User: What surface does this antibody Fv cover on its target, a nuclear transport factor 2 family protein from Actinomycetes?

Target: MTTEALQSTAQDVEQIRRLTHDYAWAIDNFLLDDLVALFTEDAIFDMRGFGAPAESAGREAVRAAFSAMIDSLGGCVHLTMNHLVDVDGDTATGRVYCHAFVLNPDGSRAENLALYEDAYARTVDGWKFSSRVIKPLLAGAPASDT

Starting Fv: VH: EVQLVESGGGLVQPGKSLKLSCEASGFSYGSGYSHWVRQAPGRGLESVAYINADGSDKKYADAVKGRFTVSRDNAKNLLFLQMNILKSEDTAMYYCARSIFGVLYWGQGTMVTVSS VL: DIQMTQSPSSLPASLGDRVTINCQASQDIENLLNWYQQKPGKAPKLLIYYAKFLVDGVPSRFSGSGSGRDSSFTISSLESEDIGSYYCQQNKDKFYTFGPGTKLEIK

Modelled complex:
């Protein structure tokens, strides 16, 4: 592997990590168009671990899922961390922990821990999500009085 | 997976009261709204009431305003419907429902029969 | 409240037929419309959400379309297990409202 190839891979990893930050920023600021633009036209977004009725396949389905999620929230903060990225040419995979803080429209608050299982693809517009599967972590604890 | 179990239905005389309960369990994200939906025998589905997580946002169908009260106990994951001054037209299967990502998840229902 | 209408109210059909059910809202609900199937004695079962997207496990013969005030639901080739009642439901407003239903029967 040449020095130039190592530098290109590092640049790809940096750009892919930026996707996770852009995702969190777009959701937390209710920027639906920006959020959808991070996904490829045929991307998969899957929140069935959190109760979604199906995986969302394609940008139209992804937009509908995010619109429904944003409309259900009074606010949120997604802290994404521990991002592991493996690049293979024009595709890549990743894993991300997310600690999400949610403010419901009624003012009540919740927290969730999740593992994001990602795939990425290089496009003419840069790296985008080709899939994101969101799996809950530490789920199943009884609800506490809060 | 969300599970919803209704209870408290039965046969009751007009003018009397009945209290329905719904126990929720399972994982949920971003939604605090719970709903009561009813269906009279051979008829369609009709929303009765909704309530948000802290009870500050409630709404009732016109047909039940002033007679029914929705409430919840978040520590026990319970939803209630207090039905006062029951009428024969209140005879229906009553479903508890919870909204997740803009879609309703339903219990199996509890039957209320108001017999004159 | 957002009022929902639905047509036809009763739909006798033969196996293999293409059937279509229409739903109208009293105001613009965008694509925030769901379709339910209900079997006798059972709770409603969600088939289609956001006007056109299938729930996991729902056969591809079911489809939906529509935006704004008008939506439709189609079964491309009717099968015997498709008998039941079908309801549209708007979820633009938190006080959900339903179409009056369509009873689908085999001729």

Expert: It covers the target's loop from M47 to A54, the helix carrying E60, A64 and A68, and a patch around D106 and N112. The structures and binding effects described here are all predicted, not measured. HC and LC mark the binder's heavy and light chains, each numbered sequentially, and residues without either label are the target's. Each design is compared with the reference, the best so far.

User: LC D56 forms a salt bridge with R48, shares a backbone hydrogen bond with P53 and rests against A54. Does D to Y at position 56 do anything to binding?

Expert: Yes, it greatly weakens predicted binding. No reliable bound arrangement emerges. Tyrosine cannot pair its charge with R48 as aspartate does, which may explain the loss.

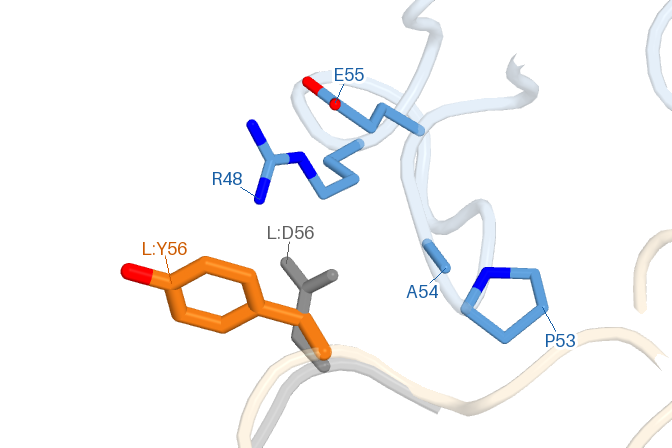
LC D to Y at position 56 near R48, P53 and A54, with the old side chain gray, the new one orange and target residues blue. Throughout, dashed lines are the polar contacts of just the one model drawn; only those that persist from model to model count as bonds in the text.

User: HC Y29 lies against F50 and N112. If we change Y to I at position 29, do we lose affinity?

Expert: Yes, predicted affinity falls steeply, and the binder's placement becomes uncertain. Isoleucine probably lacks the reach and flat face that suit a neighbor like F50.

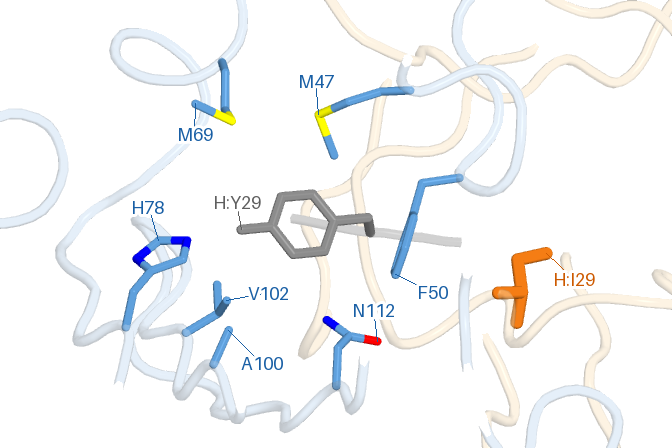
HC Y to I at position 29, laid onto the reference's pose, near M47, F50, M69 and N112.

User: Back at LC D56, the partner of R48, identify the impact of D to M at position 56.

Expert: Computed binding strength drops sharply, with no dependable docking. Methionine is flexible but uncharged, so the missing salt bridge is again a likely cause.

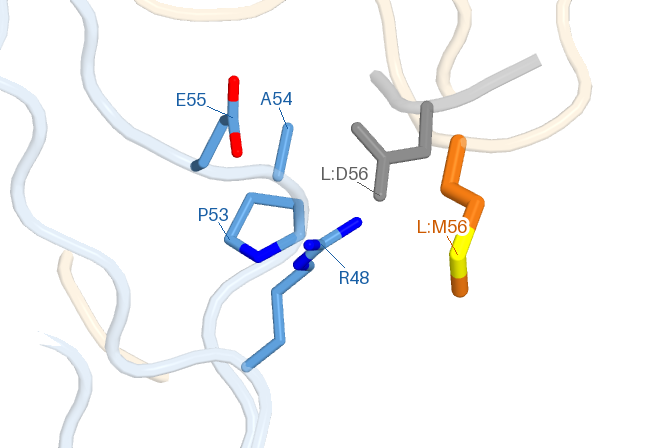
LC D to M at position 56 near R48, P53 and A54.

User: LC Y49, a framework residue, presses on P53 and A54. True or false: Y to L at position 49 strengthens binding.

Expert: False; modelled binding gets much weaker, and the complex is poorly defined. Aromatic rings stack well on proline, and branched leucine may be a poor stand-in.

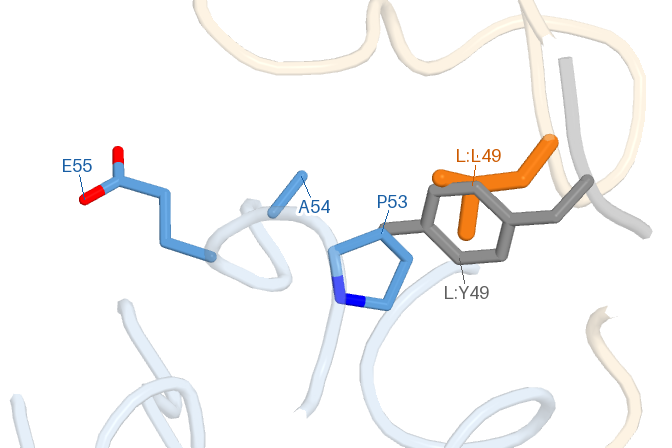
LC Y to L at position 49 near P53, A54 and E55.

User: LC V55 also touches P53. Is the effect of V to L at position 55 positive, negative or null?

Expert: Strongly negative, by prediction. There is no trustworthy structure to inspect, but the longer side chain may crowd the loop.

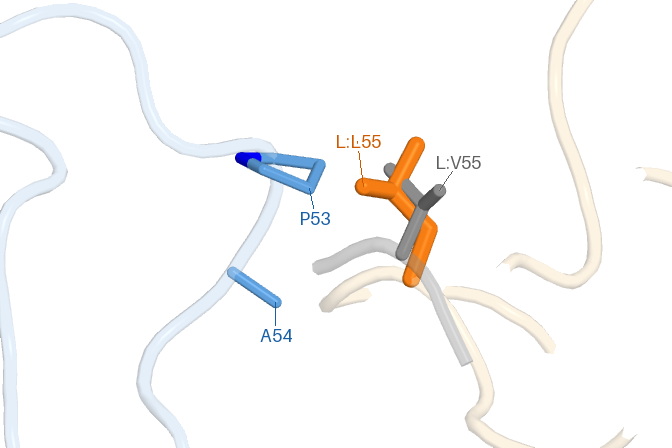
LC V to L at position 55 near P53 and A54.

User: Is D to A at LC position 56, the residue facing R48, deleterious?

Expert: Yes, it is predicted to be severely deleterious, again with no settled binding mode. Small, flexible and aromatic replacements all fare badly, which points to the lost carboxylate more than to size.

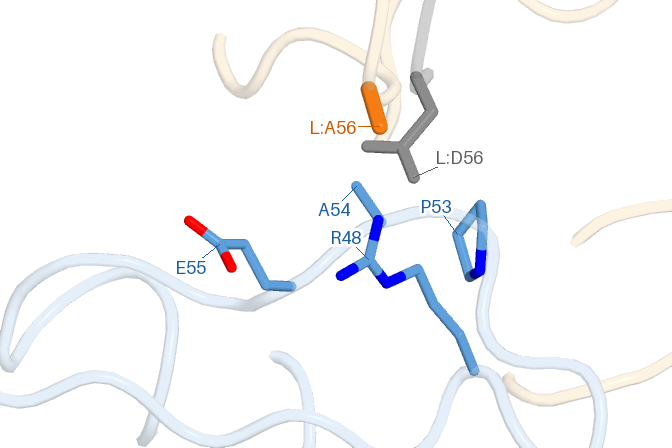
LC D to A at position 56 near R48, P53 and A54.

User: LC L32 has no consistent contact with the target. Does L to R at position 32 do anything?

Expert: Yes, it strengthens predicted binding, and this design becomes the reference. LC R32 forms a salt bridge with D71, LC Y50 gains a hydrogen bond to the same aspartate, and HC F101 now meets A68. The long, positive side chain seems to recruit an acidic partner that leucine cannot use.

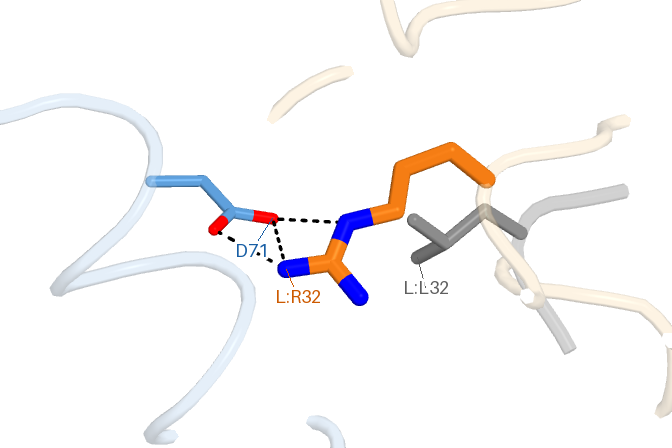
LC L to R at position 32 near D71.

User: HC G30 grazes S72, L73, V102 and N104, while LC Y50 touches A68 and bonds to D71. With G to T at HC position 30 and Y to H at LC position 50, do we lose affinity?

Expert: Yes, computed affinity falls. The threonine finds no lasting contact, and the histidine keeps A68 but misses D71, perhaps because it is shorter. LC R32 gains a hydrogen bond to S67, but HC F27 leaves A139 and HC F101 leaves A68. Either substitution could be responsible.

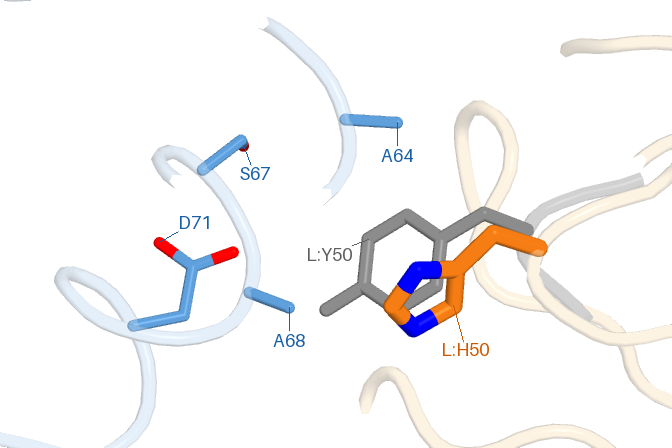
LC Y to H at position 50 near A64, S67, A68 and D71.

User: HC F27 rests on P136 and A139, and LC F53 on E60, A61 and A64. Identify the impact of F to T at HC position 27 with F to D at LC position 53.

Expert: Predicted binding strength decreases greatly. The threonine keeps only P136, and the aspartate disengages, possibly repelled by E60. HC F101 also loses F50 and A68, and LC Y50 loses D71. Two rings go at once, so their shares cannot be separated.

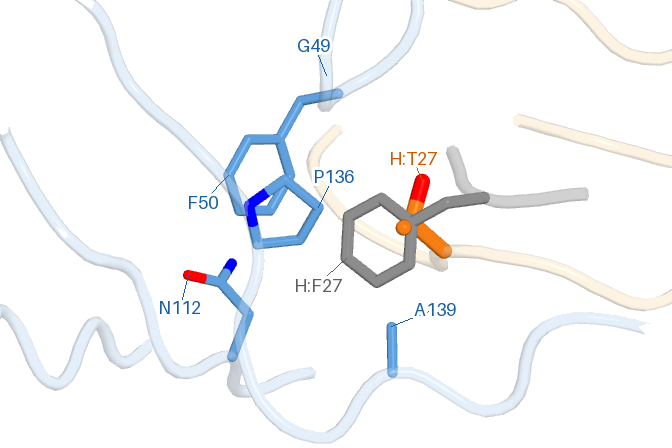
HC F to T at position 27 near F50, P136 and A139.

User: HC I100 touches G51, and LC Y49 covers P53 and A54. True or false: I to R at HC position 100 with Y to F at LC position 49 strengthens binding.

Expert: False; modelled binding gets weaker. The phenylalanine keeps both contacts, and the arginine trades packing on G51 for a hydrogen bond to the backbone of F50. HC F27 loses A139, HC F101 loses A68, and HC N52 loses a hydrogen bond to D106. The arginine may unsettle the fit, though it is not tested alone.

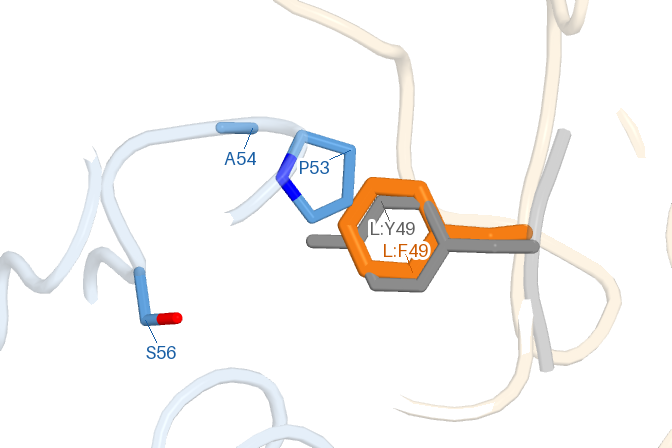
LC Y to F at position 49 near P53, A54 and S56.

User: In the reference, HC Y29 nestles against M47, F50 and M69, and LC Y50 contacts A68 and D71. Is Y to V at HC position 29 with Y to H at LC position 50 positive, negative or null?

Expert: Negative, in the predictions. Valine reaches only F50, consistent with this site needing a large ring. The histidine again misses D71, while LC R32 picks up S67 and HC F101 loses A68. Both substitutions may contribute.

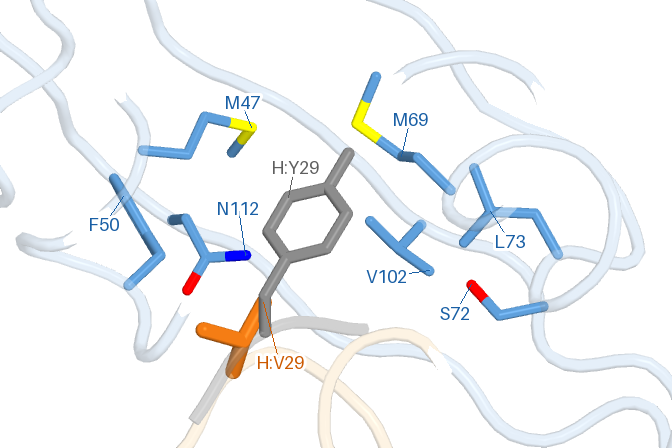
HC Y to V at position 29 near M47, F50 and M69.

User: Is Y to E at LC position 49, over P53 and A54, deleterious?

Expert: Yes, the computed loss is large, and no convincing complex forms. Glutamate removes the ring and brings a charge to a nonpolar spot, both probably costly.

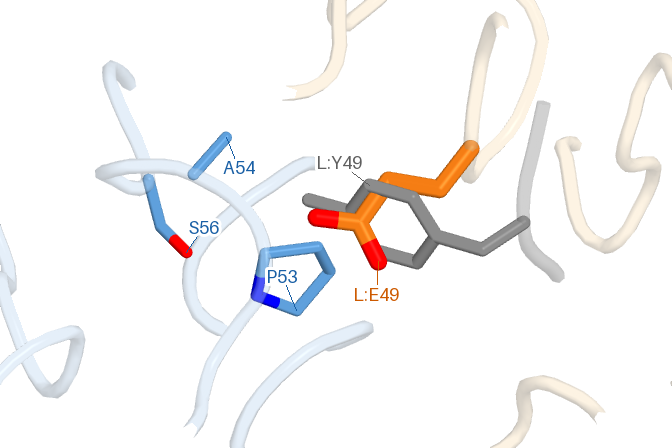
LC Y to E at position 49 near P53, A54 and S56.

User: LC Y49 sits on P53 and A54, and LC L54 just brushes A54. Does Y to F at position 49 with L to N at position 54 do anything?

Expert: Not really, it is predicted to be neutral, and the reference stays. Both positions keep their contacts, though HC F27 slips off A139. Given the leucine and glutamate results, position 49 seems to need its ring more than its hydroxyl.

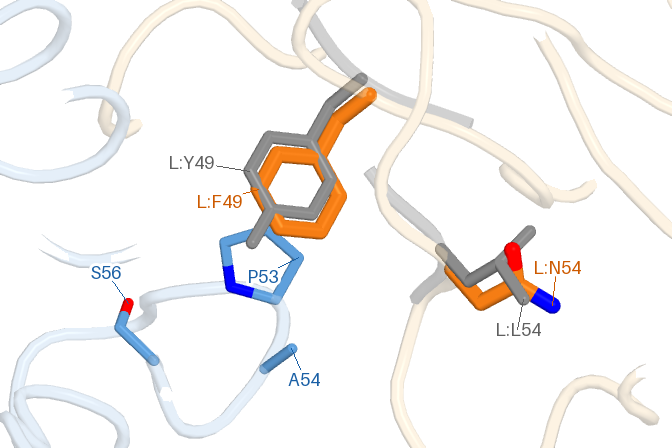
LC Y to F at position 49 and L to N at position 54, near P53, A54 and S56.

User: HC S31 lightly touches S72 and N104, and LC V55 leans on P53. With S to E at HC position 31 and V to A at LC position 55, do we lose affinity?

Expert: No, predicted affinity rises, and both substitutions enter the reference. The glutamate only skims N104, the alanine skims P53 and A54, and HC V103 now packs against P53. A smaller residue may let the loop settle closer, which would fit the leucine result, but neither substitution can claim the gain alone.

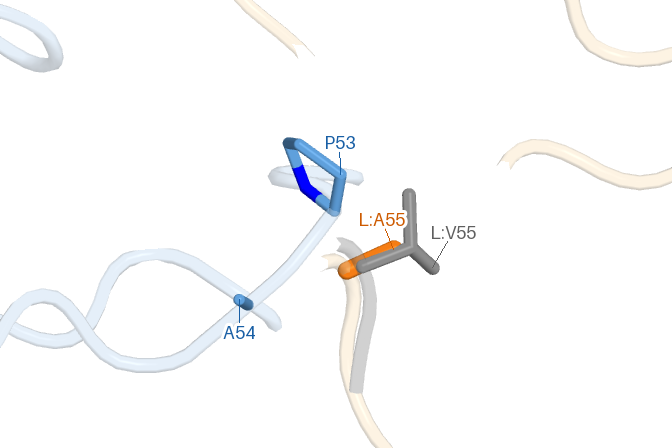
LC V to A at position 55 near P53 and A54.

User: HC S28 lies against F50. Identify the impact of S to Y at position 28.

Expert: Modelled binding strength is essentially unaffected, so the serine stays. Tyrosine gives up F50 and only grazes N112, suggesting that the serine's contact is dispensable.

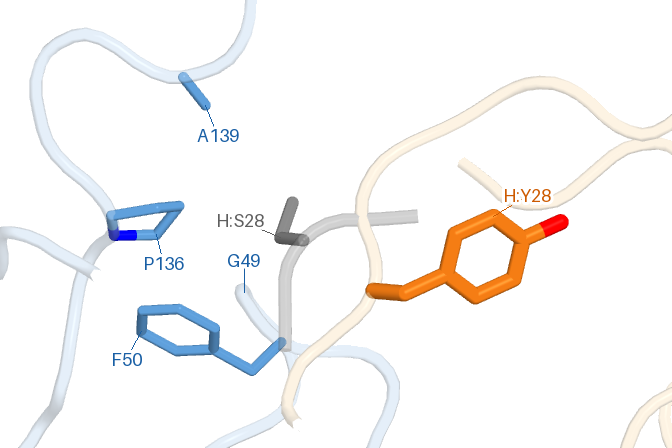
HC S to Y at position 28 near G49, F50, P136 and A139.

User: True or false: S to R at HC position 28, that same neighbor of F50, strengthens binding.

Expert: False; predicted binding gets weaker. Arginine also leaves F50 and grazes N112, and LC Y50 loses its bond to D71. Since bulky tyrosine is tolerated, charge may be the problem, but the local contacts do not explain the difference.

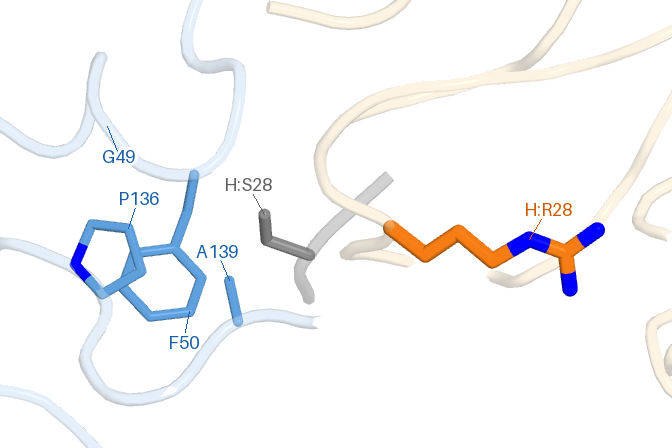
HC S to R at position 28 near G49, F50, P136 and A139.

User: HC N52 packs against D106 and hydrogen bonds to it. Is N to S at position 52 positive, negative or null?

Expert: Positive, by prediction, and the substitution is kept. Serine preserves both interactions, while HC A53 gains contact with N104 and HC D54 with S108. The shorter hydrogen bond donor probably lets this binder loop draw nearer.

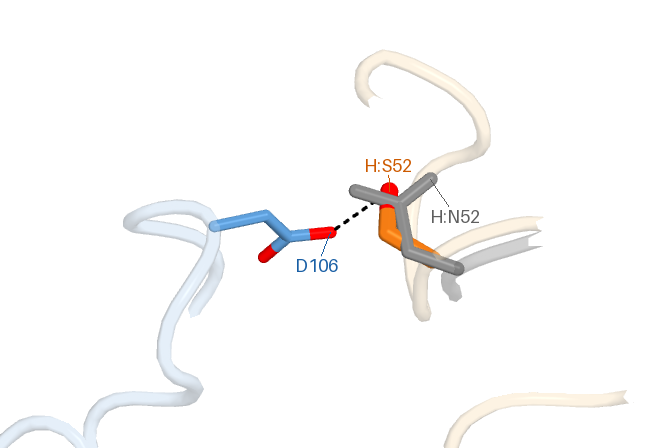
HC N to S at position 52 near D106.

User: Which design is best overall?

Expert: That last one, which is predicted to bind far better than the start, with a confidently modelled interface. It carries L to R at LC position 32, V to A at LC position 55, S to E at HC position 31 and N to S at HC position 52.

Final Fv: VH: EVQLVESGGGLVQPGKSLKLSCEASGFSYGEGYSHWVRQAPGRGLESVAYISADGSDKKYADAVKGRFTVSRDNAKNLLFLQMNILKSEDTAMYYCARSIFGVLYWGQGTMVTVSS VL: DIQMTQSPSSLPASLGDRVTINCQASQDIENRLNWYQQKPGKAPKLLIYYAKFLADGVPSRFSGSGSGRDSSFTISSLESEDIGSYYCQQNKDKFYTFGPGTKLEIK

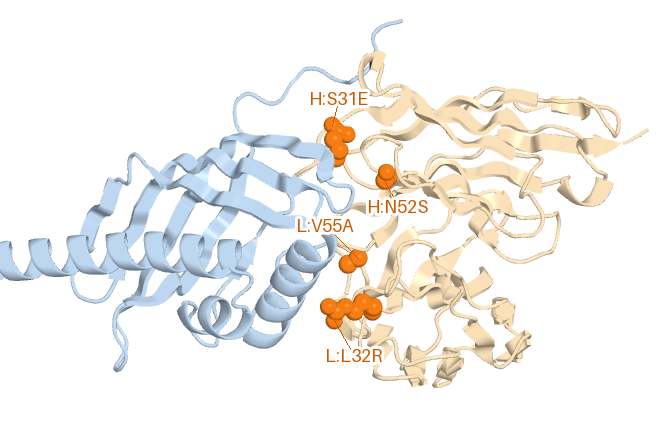
The whole final complex, with the target pale blue, the binder pale orange and side chains that differ from the start as orange spheres.

User: What does this target want from a binder?

Expert: The predictions favor aromatic rings on its nonpolar patches. HC Y29 and HC F101 pack around M47, F50 and M69, with the tyrosine also hydrogen bonding to H78, and LC position 49 takes tyrosine or phenylalanine over P53 and A54. HC F27, LC Y50 and LC F53 look worth keeping, though they change only in paired substitutions.

They also favor complementary charges: aspartate at LC position 56 for R48 and arginine at LC position 32 for D71, alongside the untested pairing of LC K52 with E60. Small side chains seem to suit close approaches, with serine at HC position 52 beside D106 and, less certainly, alanine at LC position 55 beside P53.

They disfavor removing the LC D56 carboxylate, losing the rings at HC position 29 or LC position 49, enlarging LC position 55, and placing arginine at HC position 28 or, probably, HC position 100.